The target was the minor tail protein of an unclassified Caudoviricetes phage, possibly just one domain of it.

Target sequence: MRQYARGYLAFCVKVGSHFKELLEEKGALREYNAETGADLGYLEAGSYGNQELFITTYCESAEPLEPKPVDVADFTEERMAVWRGQIQRFLRQAEIPPVNAIGFRIIADLDN

Starting nanobody, numbered sequentially along the chain: EVQLVESGGGLVQAGGSLRLSCVASGIDFDTEMMAWYRQPPGNERDWVATIKGDKTDYADSVKGRFTVSRDNAKNTLYLQMNSLEPEDTATYYCWDLPTFIWGQGTLVTVSS

Predicted starting complex, target first:
């Protein structure tokens, strides 16, 4: 079995993985971004056979042995409030219940 | 003004049952999407169940054991919890999708 690994720092919320079709194939995320000017994305991450789905605003990644610097001054309260509002509005419009709180997470991804 | 007040938590032995209540005010109770969440000690808040109209959905970990329901005359959301396991120990919150308002929570402790 071949593995790869990637770490993420993301401002995000976890949602049920069954919503992937709505986000990607049905274009709900693309339509929201076009309507509002937001730049929401999604991230699938997990391990072999077990994937979690996140809706993201800020999202940065790094591969093993390639640490990336992060300037915490870029994460102002004003910017985070905008990001939170964008995610909340999207969840309301798409009627997607969040699994956890909206906020920053470090996410590990293997075998993807 | 939106208010959500949970009650019905307590100490129960594994295999037992509890019914939680959430009294809501200031929302369009009959039509809004509402949910139950729980926060186990030392962990993030996690989705349990959703109800909108007659449609319900459940997290895999509680399917077949928990039932969400509502009484529109009393503006009350219920969570019937059967076959409780120690892993169900958490503070349980009711939640309203359009407003993102949380209640104060009610503690459920399941002893082995």

Every structure and binding effect described here was predicted by computation, and none was measured.

## Trial 1: position 57

I'd call aspartate 57 to arginine, in the binder's CDR2, a heavy loser for predicted binding. Asp57 had only grazed the target's helical His18, and the variant could not be placed reliably on the target. Reversing the charge and lengthening the side chain may have been too much for this spot, though so faint a contact hardly explained the loss. The starting design remained the template.

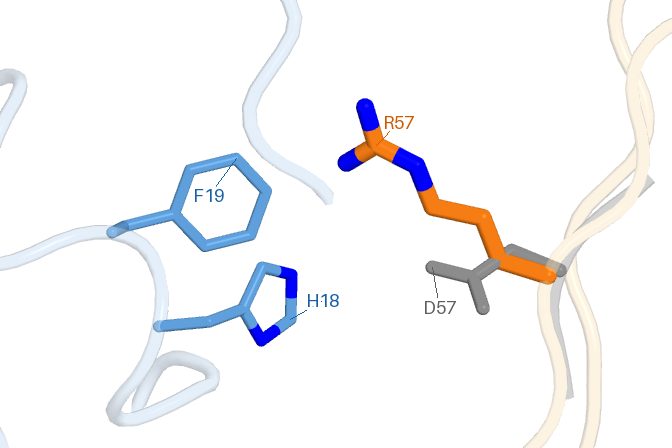
Aspartate 57 to arginine near the target's His18 and Phe19, with the old side chain gray, the new one orange and target residues blue. In every panel, a dashed line is a polar contact in that particular model; the discussion ignores those that don't recur across predictions.

## Trial 2: positions 52, 97 and 100

With lysine 52 to asparagine, leucine 97 to tryptophan and phenylalanine 100 to tyrosine, the binder was predicted to grip far worse, and no dependable complex emerged. In CDR2, Lys52 had formed a salt bridge with the target's Glu95, which neutral asparagine could not reproduce. In CDR3, Leu97 had brushed the target's Leu91, Arg92, Glu95 and Ile96, while Phe100 rested against its helix at Gln88, Leu91 and Arg92. Lost charge, extra bulk or the new hydroxyl could each have been responsible. None was kept.

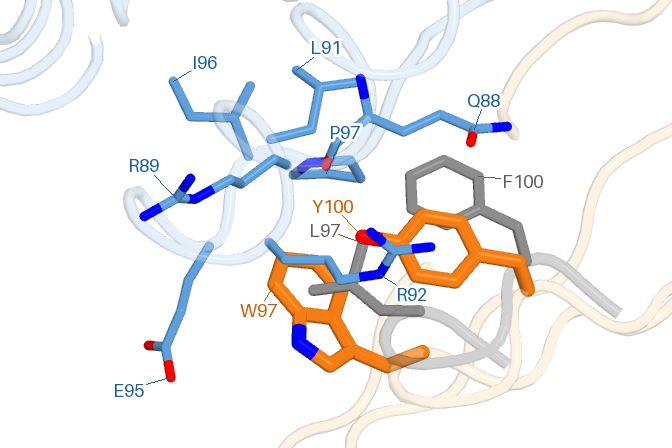
Leucine 97 to tryptophan and phenylalanine 100 to tyrosine, laid onto the earlier design's pose near the target's Gln88, Leu91, Arg92 and Glu95.

## Trial 3: positions 50, 57 and 100

For this binder, threonine 50 to asparagine, aspartate 57 to asparagine and phenylalanine 100 to isoleucine together severely hindered predicted binding. Thr50, in CDR2, had only skimmed the target's Pro97, as Asp57 had its His18. The variant's position on the target was uncertain. Isoleucine lacks the flat ring that had covered the target's helix, a plausible cost that could not be separated from the other replacements. The template stood.

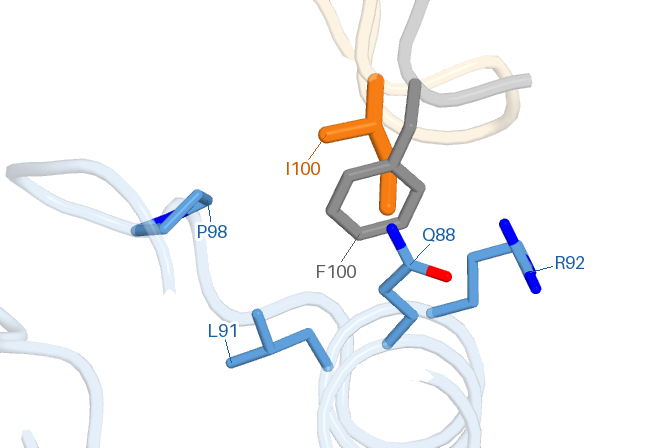
Phenylalanine 100 to isoleucine beside the target's Gln88, Leu91, Arg92 and Pro98.

## Trial 4: position 52

I'd call lysine 52 to histidine a loser for predicted binding. Lysine's long, positively charged side chain had reached Glu95 in the target's loop, whereas histidine is shorter and mostly uncharged at neutral pH. No trustworthy complex was modelled, probably because that salt bridge mattered. Lys52 stayed.

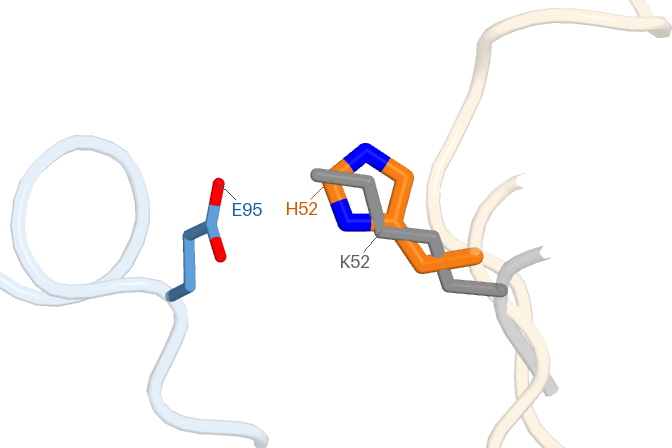
Lysine 52 to histidine beside the target's Glu95.

## Trial 5: position 98

With proline 98 to leucine in CDR3, the binder's predicted grip was about the same. Both residues hydrogen-bonded to the target's Arg92 through their backbone, which may be why the side chain could change. The binder's Trp95 gained contact with the target's Pro97, and its Leu97 with the target's Arg92, without a net benefit. The template kept proline.

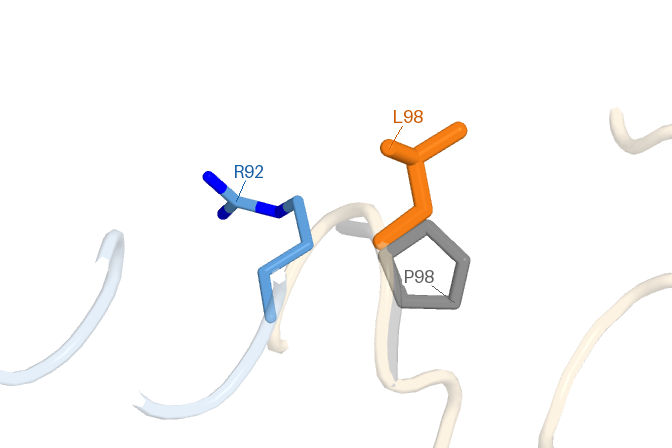
Proline 98 to leucine beside the target's Arg92.

## Trial 6: positions 30, 33 and 100

For this binder, aspartate 30 to glutamate, methionine 33 to leucine and phenylalanine 100 to tryptophan together helped predicted binding. Position 30, in CDR1, had no lasting contact with the target either way. Nearby, Met33 had only grazed the target's Glu95, whereas Leu33 settled against Glu95 and Pro97. Trp100 kept the contacts with the target's Gln88, Leu91 and Arg92 and extended to its Pro98, and the binder's Leu97 now leaned on Arg92.

A broader ring suits a surface of leucine, proline and the aliphatic stems of polar residues, so fuller nonpolar coverage was a likely explanation. No single replacement could take the credit, and all three entered the template.

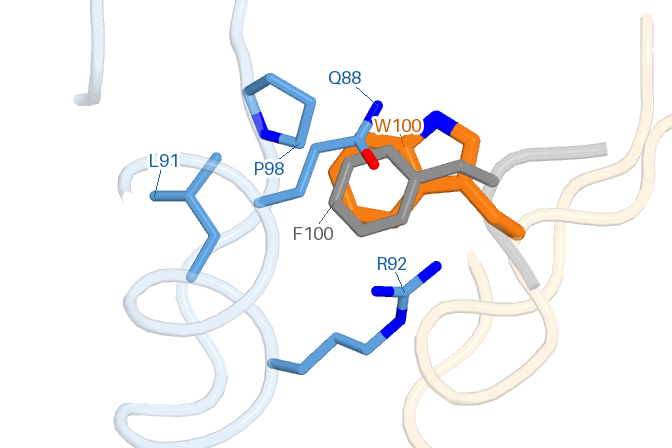
Phenylalanine 100 to tryptophan beside the target's Gln88, Leu91, Arg92 and Pro98.

## Trial 7: positions 33, 97 and 100

I'd call the combination of leucine 33 to arginine, leucine 97 to alanine and tryptophan 100 to phenylalanine a heavy loser for predicted binding. It yielded no reliable complex. Arginine put a charge where Leu33 had met the target's Glu95 and Pro97, and alanine removed most of the side chain that had lain against its Arg92 and Glu95. Phenylalanine had been compatible with the starting interface, so I suspected the other two more. The template was unchanged.

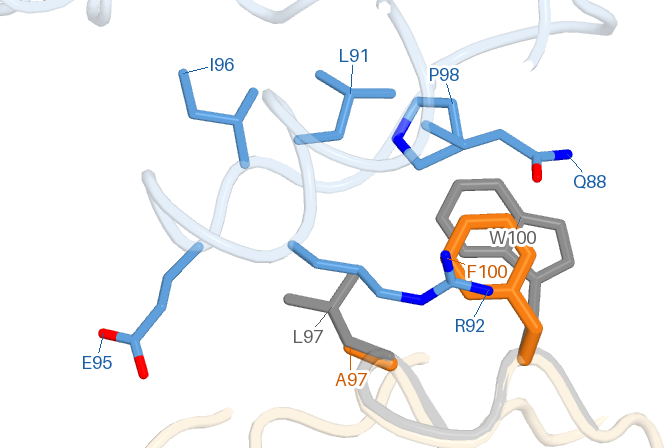
Tryptophan 100 to phenylalanine and leucine 97 to alanine, laid onto the earlier design's pose near the target's Leu91, Arg92, Glu95 and Pro98.

## Trial 8: position 97

With leucine 97 to glutamate, the binder was predicted to grip far worse, and its placement became uncertain. Leu97 had rested against the target's Arg92 and Glu95. Glutamate might in principle pair with the arginine, but it would also bring like charges together and give up a hydrophobic surface. The site seemed to favor nonpolar contact with the stems of these residues, and leucine stayed.

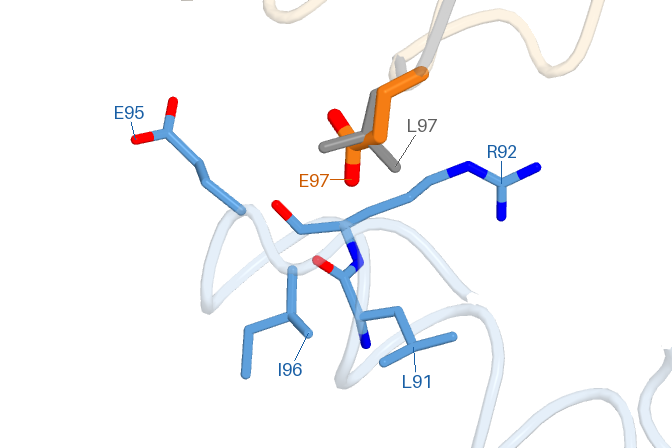
Leucine 97 to glutamate, laid onto the earlier design's pose near the target's Leu91, Arg92, Glu95 and Ile96.

## Trial 9: position 97

For this binder, leucine 97 to proline greatly hindered predicted binding, leaving no credible complex. Proline is nonpolar but lacks leucine's reach toward the target's Arg92 and Glu95. It also restricts the backbone, here just before the binder's Pro98 and its hydrogen bond to Arg92. Side-chain shape or loop geometry therefore seemed to matter as well as hydrophobicity. The replacement was dropped.

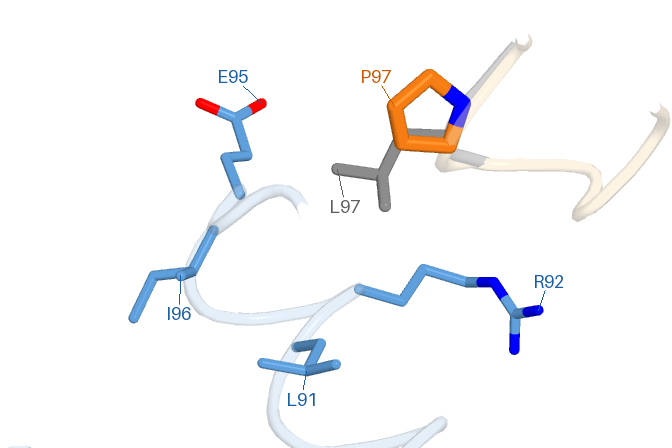
Leucine 97 to proline beside the target's Leu91, Arg92, Glu95 and Ile96.

## Trial 10: positions 33, 50 and 100

I'd call leucine 33 to arginine, threonine 50 to phenylalanine and tryptophan 100 to serine, taken together, a major loser for predicted binding. The variant had no dependable placement. Serine was far too small to span the target's Gln88, Leu91, Arg92 and Pro98 as Trp100 had. Meanwhile, a charge at binder position 33 and a bulky ring at 50 both arrived beside the target's Pro97. The blame could not be divided, and the template stood.

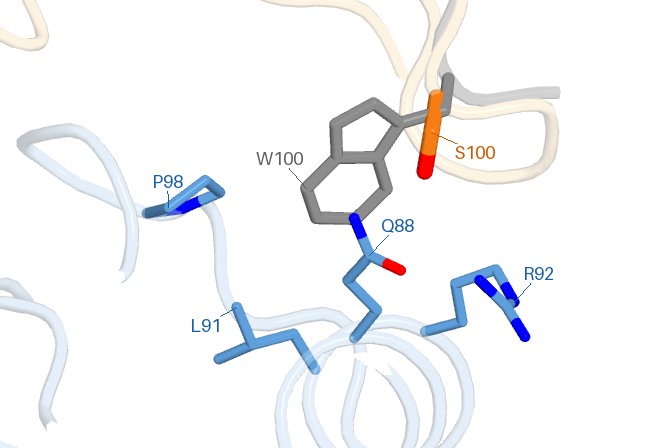
Tryptophan 100 to serine beside the target's Gln88, Leu91, Arg92 and Pro98.

## Trial 11: position 97

With leucine 97 to tyrosine, the binder's predicted grip was far worse. Leucine's contacts with the target's Arg92 and Glu95 gave way to a complex too uncertain to interpret. A long, rigid ring may not have fitted where the target's helix ran into its loop. Together with glutamate and proline, this suggested a need for a compact, branched hydrophobe, and Leu97 remained.

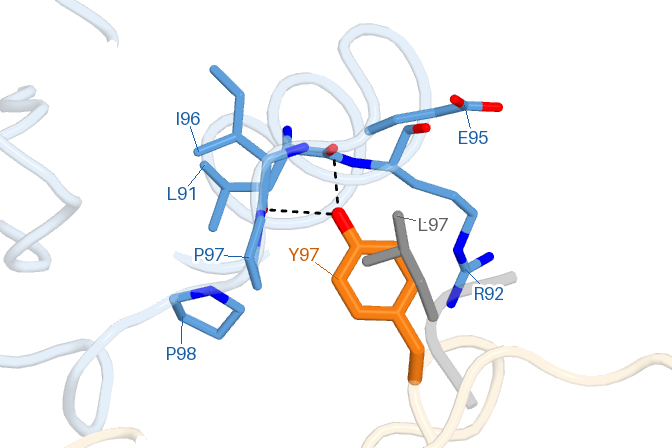
Leucine 97 to tyrosine near the target's Leu91, Arg92, Glu95, Ile96 and Pro97.

## Trial 12: position 28

For this binder, aspartate 28 to asparagine was predicted to be binding-neutral. Neither side chain at this CDR1 position made sustained contact with the target, so removing the charge apparently disturbed little. The template kept Asp28.

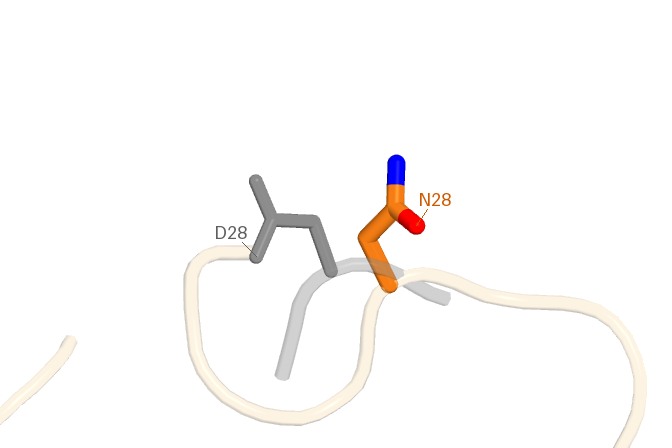
Aspartate 28 to asparagine, with no target residue close enough to be drawn.

## Trial 13: position 32

I'd call glutamate 32 to asparagine a winner for predicted binding. This CDR1 position had no persistent contact with the target before or after, so the contacts did not explain the gain. An indirect effect on loop shape or local charge was possible, since the neighboring Leu33 of the binder lay against the target's acidic Glu95. Asn32 joined the template.

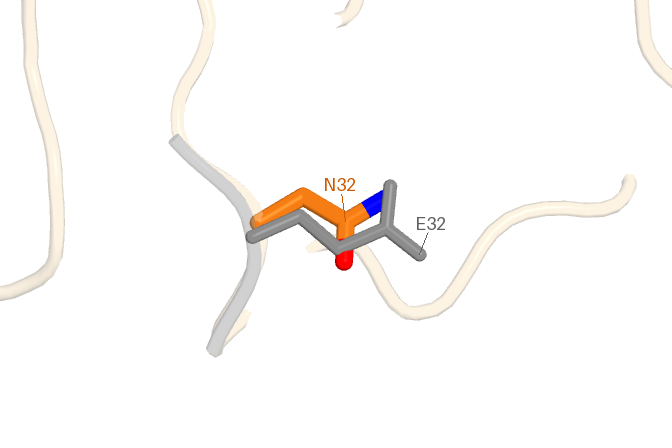
Glutamate 32 to asparagine, with no target residue near enough to be shown.

## Trial 14: position 50

With threonine 50 to isoleucine, the binder was predicted to grip far worse. Isoleucine did press against the target's Pro97, which threonine had only skimmed. However, the binder's Leu33 lost contact with the target's Glu95, and its Asp57 lost a hydrogen bond that the template made to the target's His18. The larger nonpolar group may have gained its own contact by unsettling the surrounding ones. It was not kept.

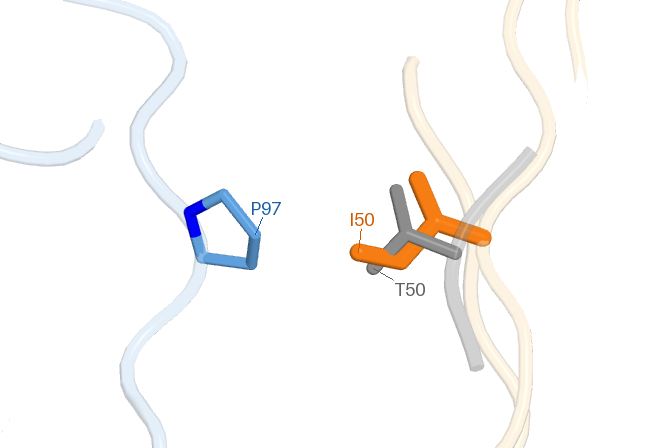
Threonine 50 to isoleucine beside the target's Pro97.

## Trial 15: positions 52, 97 and 98

For this binder, lysine 52 to leucine, leucine 97 to glutamine and proline 98 to valine together severely hindered predicted binding. No reliable complex was found. Lys52 had both lain against the target's Glu95 and formed a salt bridge with it, and leucine could not supply the charge. Glutamine made the contact with the target's Arg92 and Glu95 polar. Both echoed earlier single replacements, while valine's effect on the backbone hydrogen bond to Arg92 stayed unknown. The template was retained.

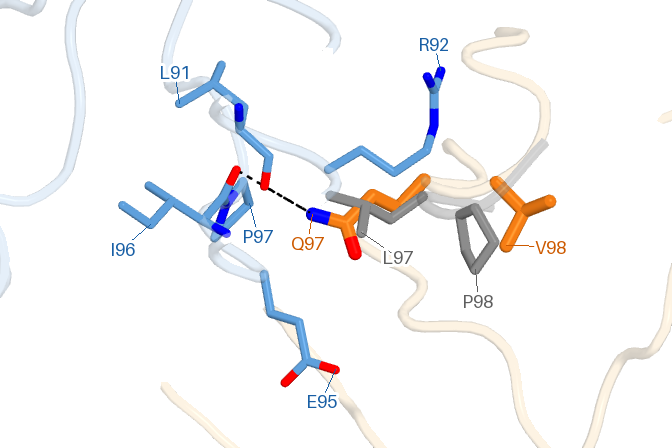
Leucine 97 to glutamine and proline 98 to valine near the target's Leu91, Arg92, Glu95 and Pro97.

## Trial 16: position 50

I'd call threonine 50 to aspartate a winner for predicted binding. Like threonine, aspartate only brushed the target's Pro97, and the binder's Leu33 lost its contact with the target's Glu95, so the contacts offered no reason for the gain. Isoleucine had caused that same loss, which therefore could not by itself explain either outcome. The position may simply have suited a small acidic group better than a hydrophobic one. Asp50 entered the template.

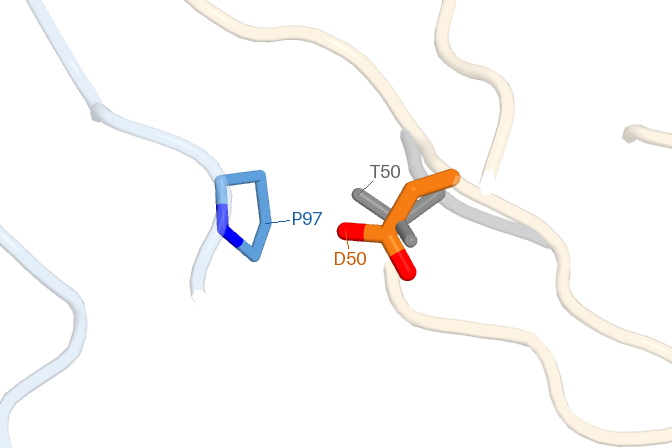
Threonine 50 to aspartate beside the target's Pro97.

## Trial 17: position 97

With leucine 97 to tyrosine, now on the template carrying Asn32 and Asp50, the binder's predicted grip was far worse. Leu97 had still rested against the target's Arg92 and Glu95, and tyrosine again left the complex uncertain. The improvements elsewhere had apparently not made room for the ring, and leucine stayed.

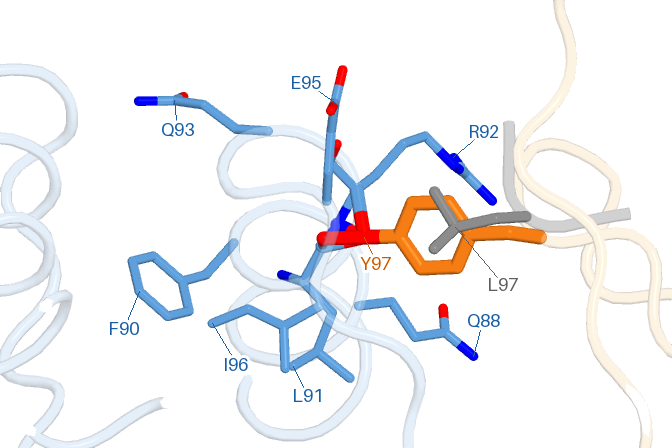
Leucine 97 to tyrosine near the target's Leu91, Arg92, Gln93, Glu95 and Ile96.

## What the predictions favored

The best design came from trial 16 and carried Glu30, Asn32, Leu33, Asp50 and Trp100. Its interface was modelled with confidence, and its predicted binding was far better than the starting design's.

Final sequence: EVQLVESGGGLVQAGGSLRLSCVASGIDFETNLMAWYRQPPGNERDWVADIKGDKTDYADSVKGRFTVSRDNAKNTLYLQMNSLEPEDTATYYCWDLPTWIWGQGTLVTVSS

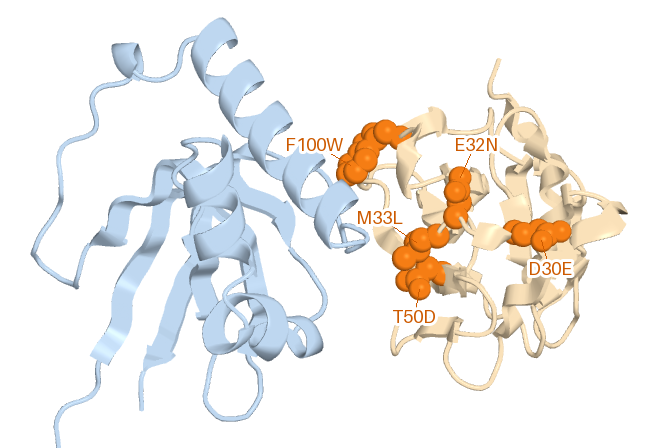
The whole final complex, with the target pale blue, the binder pale orange and the side chains that differ from the start as orange spheres.

The predictions favored nonpolar coverage of the target's helix at Gln88, Leu91 and Arg92 and of the following loop. The binder supplied a broad aromatic at 100 for the helix, leucine at 97 against Arg92 and Glu95, and leucine at 33 against the target's Pro97. Its Trp95 covered the target's Pro97 and Pro98. Trp100 and Leu33 were only ever introduced together, along with Glu30, so their separate value remained open.

The favored polar anchors were a long, positive side chain at binder position 52 for the target's Glu95, and a backbone hydrogen bond from binder position 98, proline or leucine, to Arg92. In the framework, Tyr37 hydrogen-bonded to the backbone of the target's Pro98, Trp47 met its Val99 through both packing and a backbone hydrogen bond, and Glu44 formed a salt bridge with its Arg105. These framework residues, like Trp95, were never varied.

At the margins, the predictions favored aspartate at binder position 50 and asparagine at 32, for reasons the contacts did not reveal. They argued against giving up the charge at 52, placing arginine at 57 or isoleucine at 50, and above all replacing Leu97, since every variant that did so was predicted to bind far worse.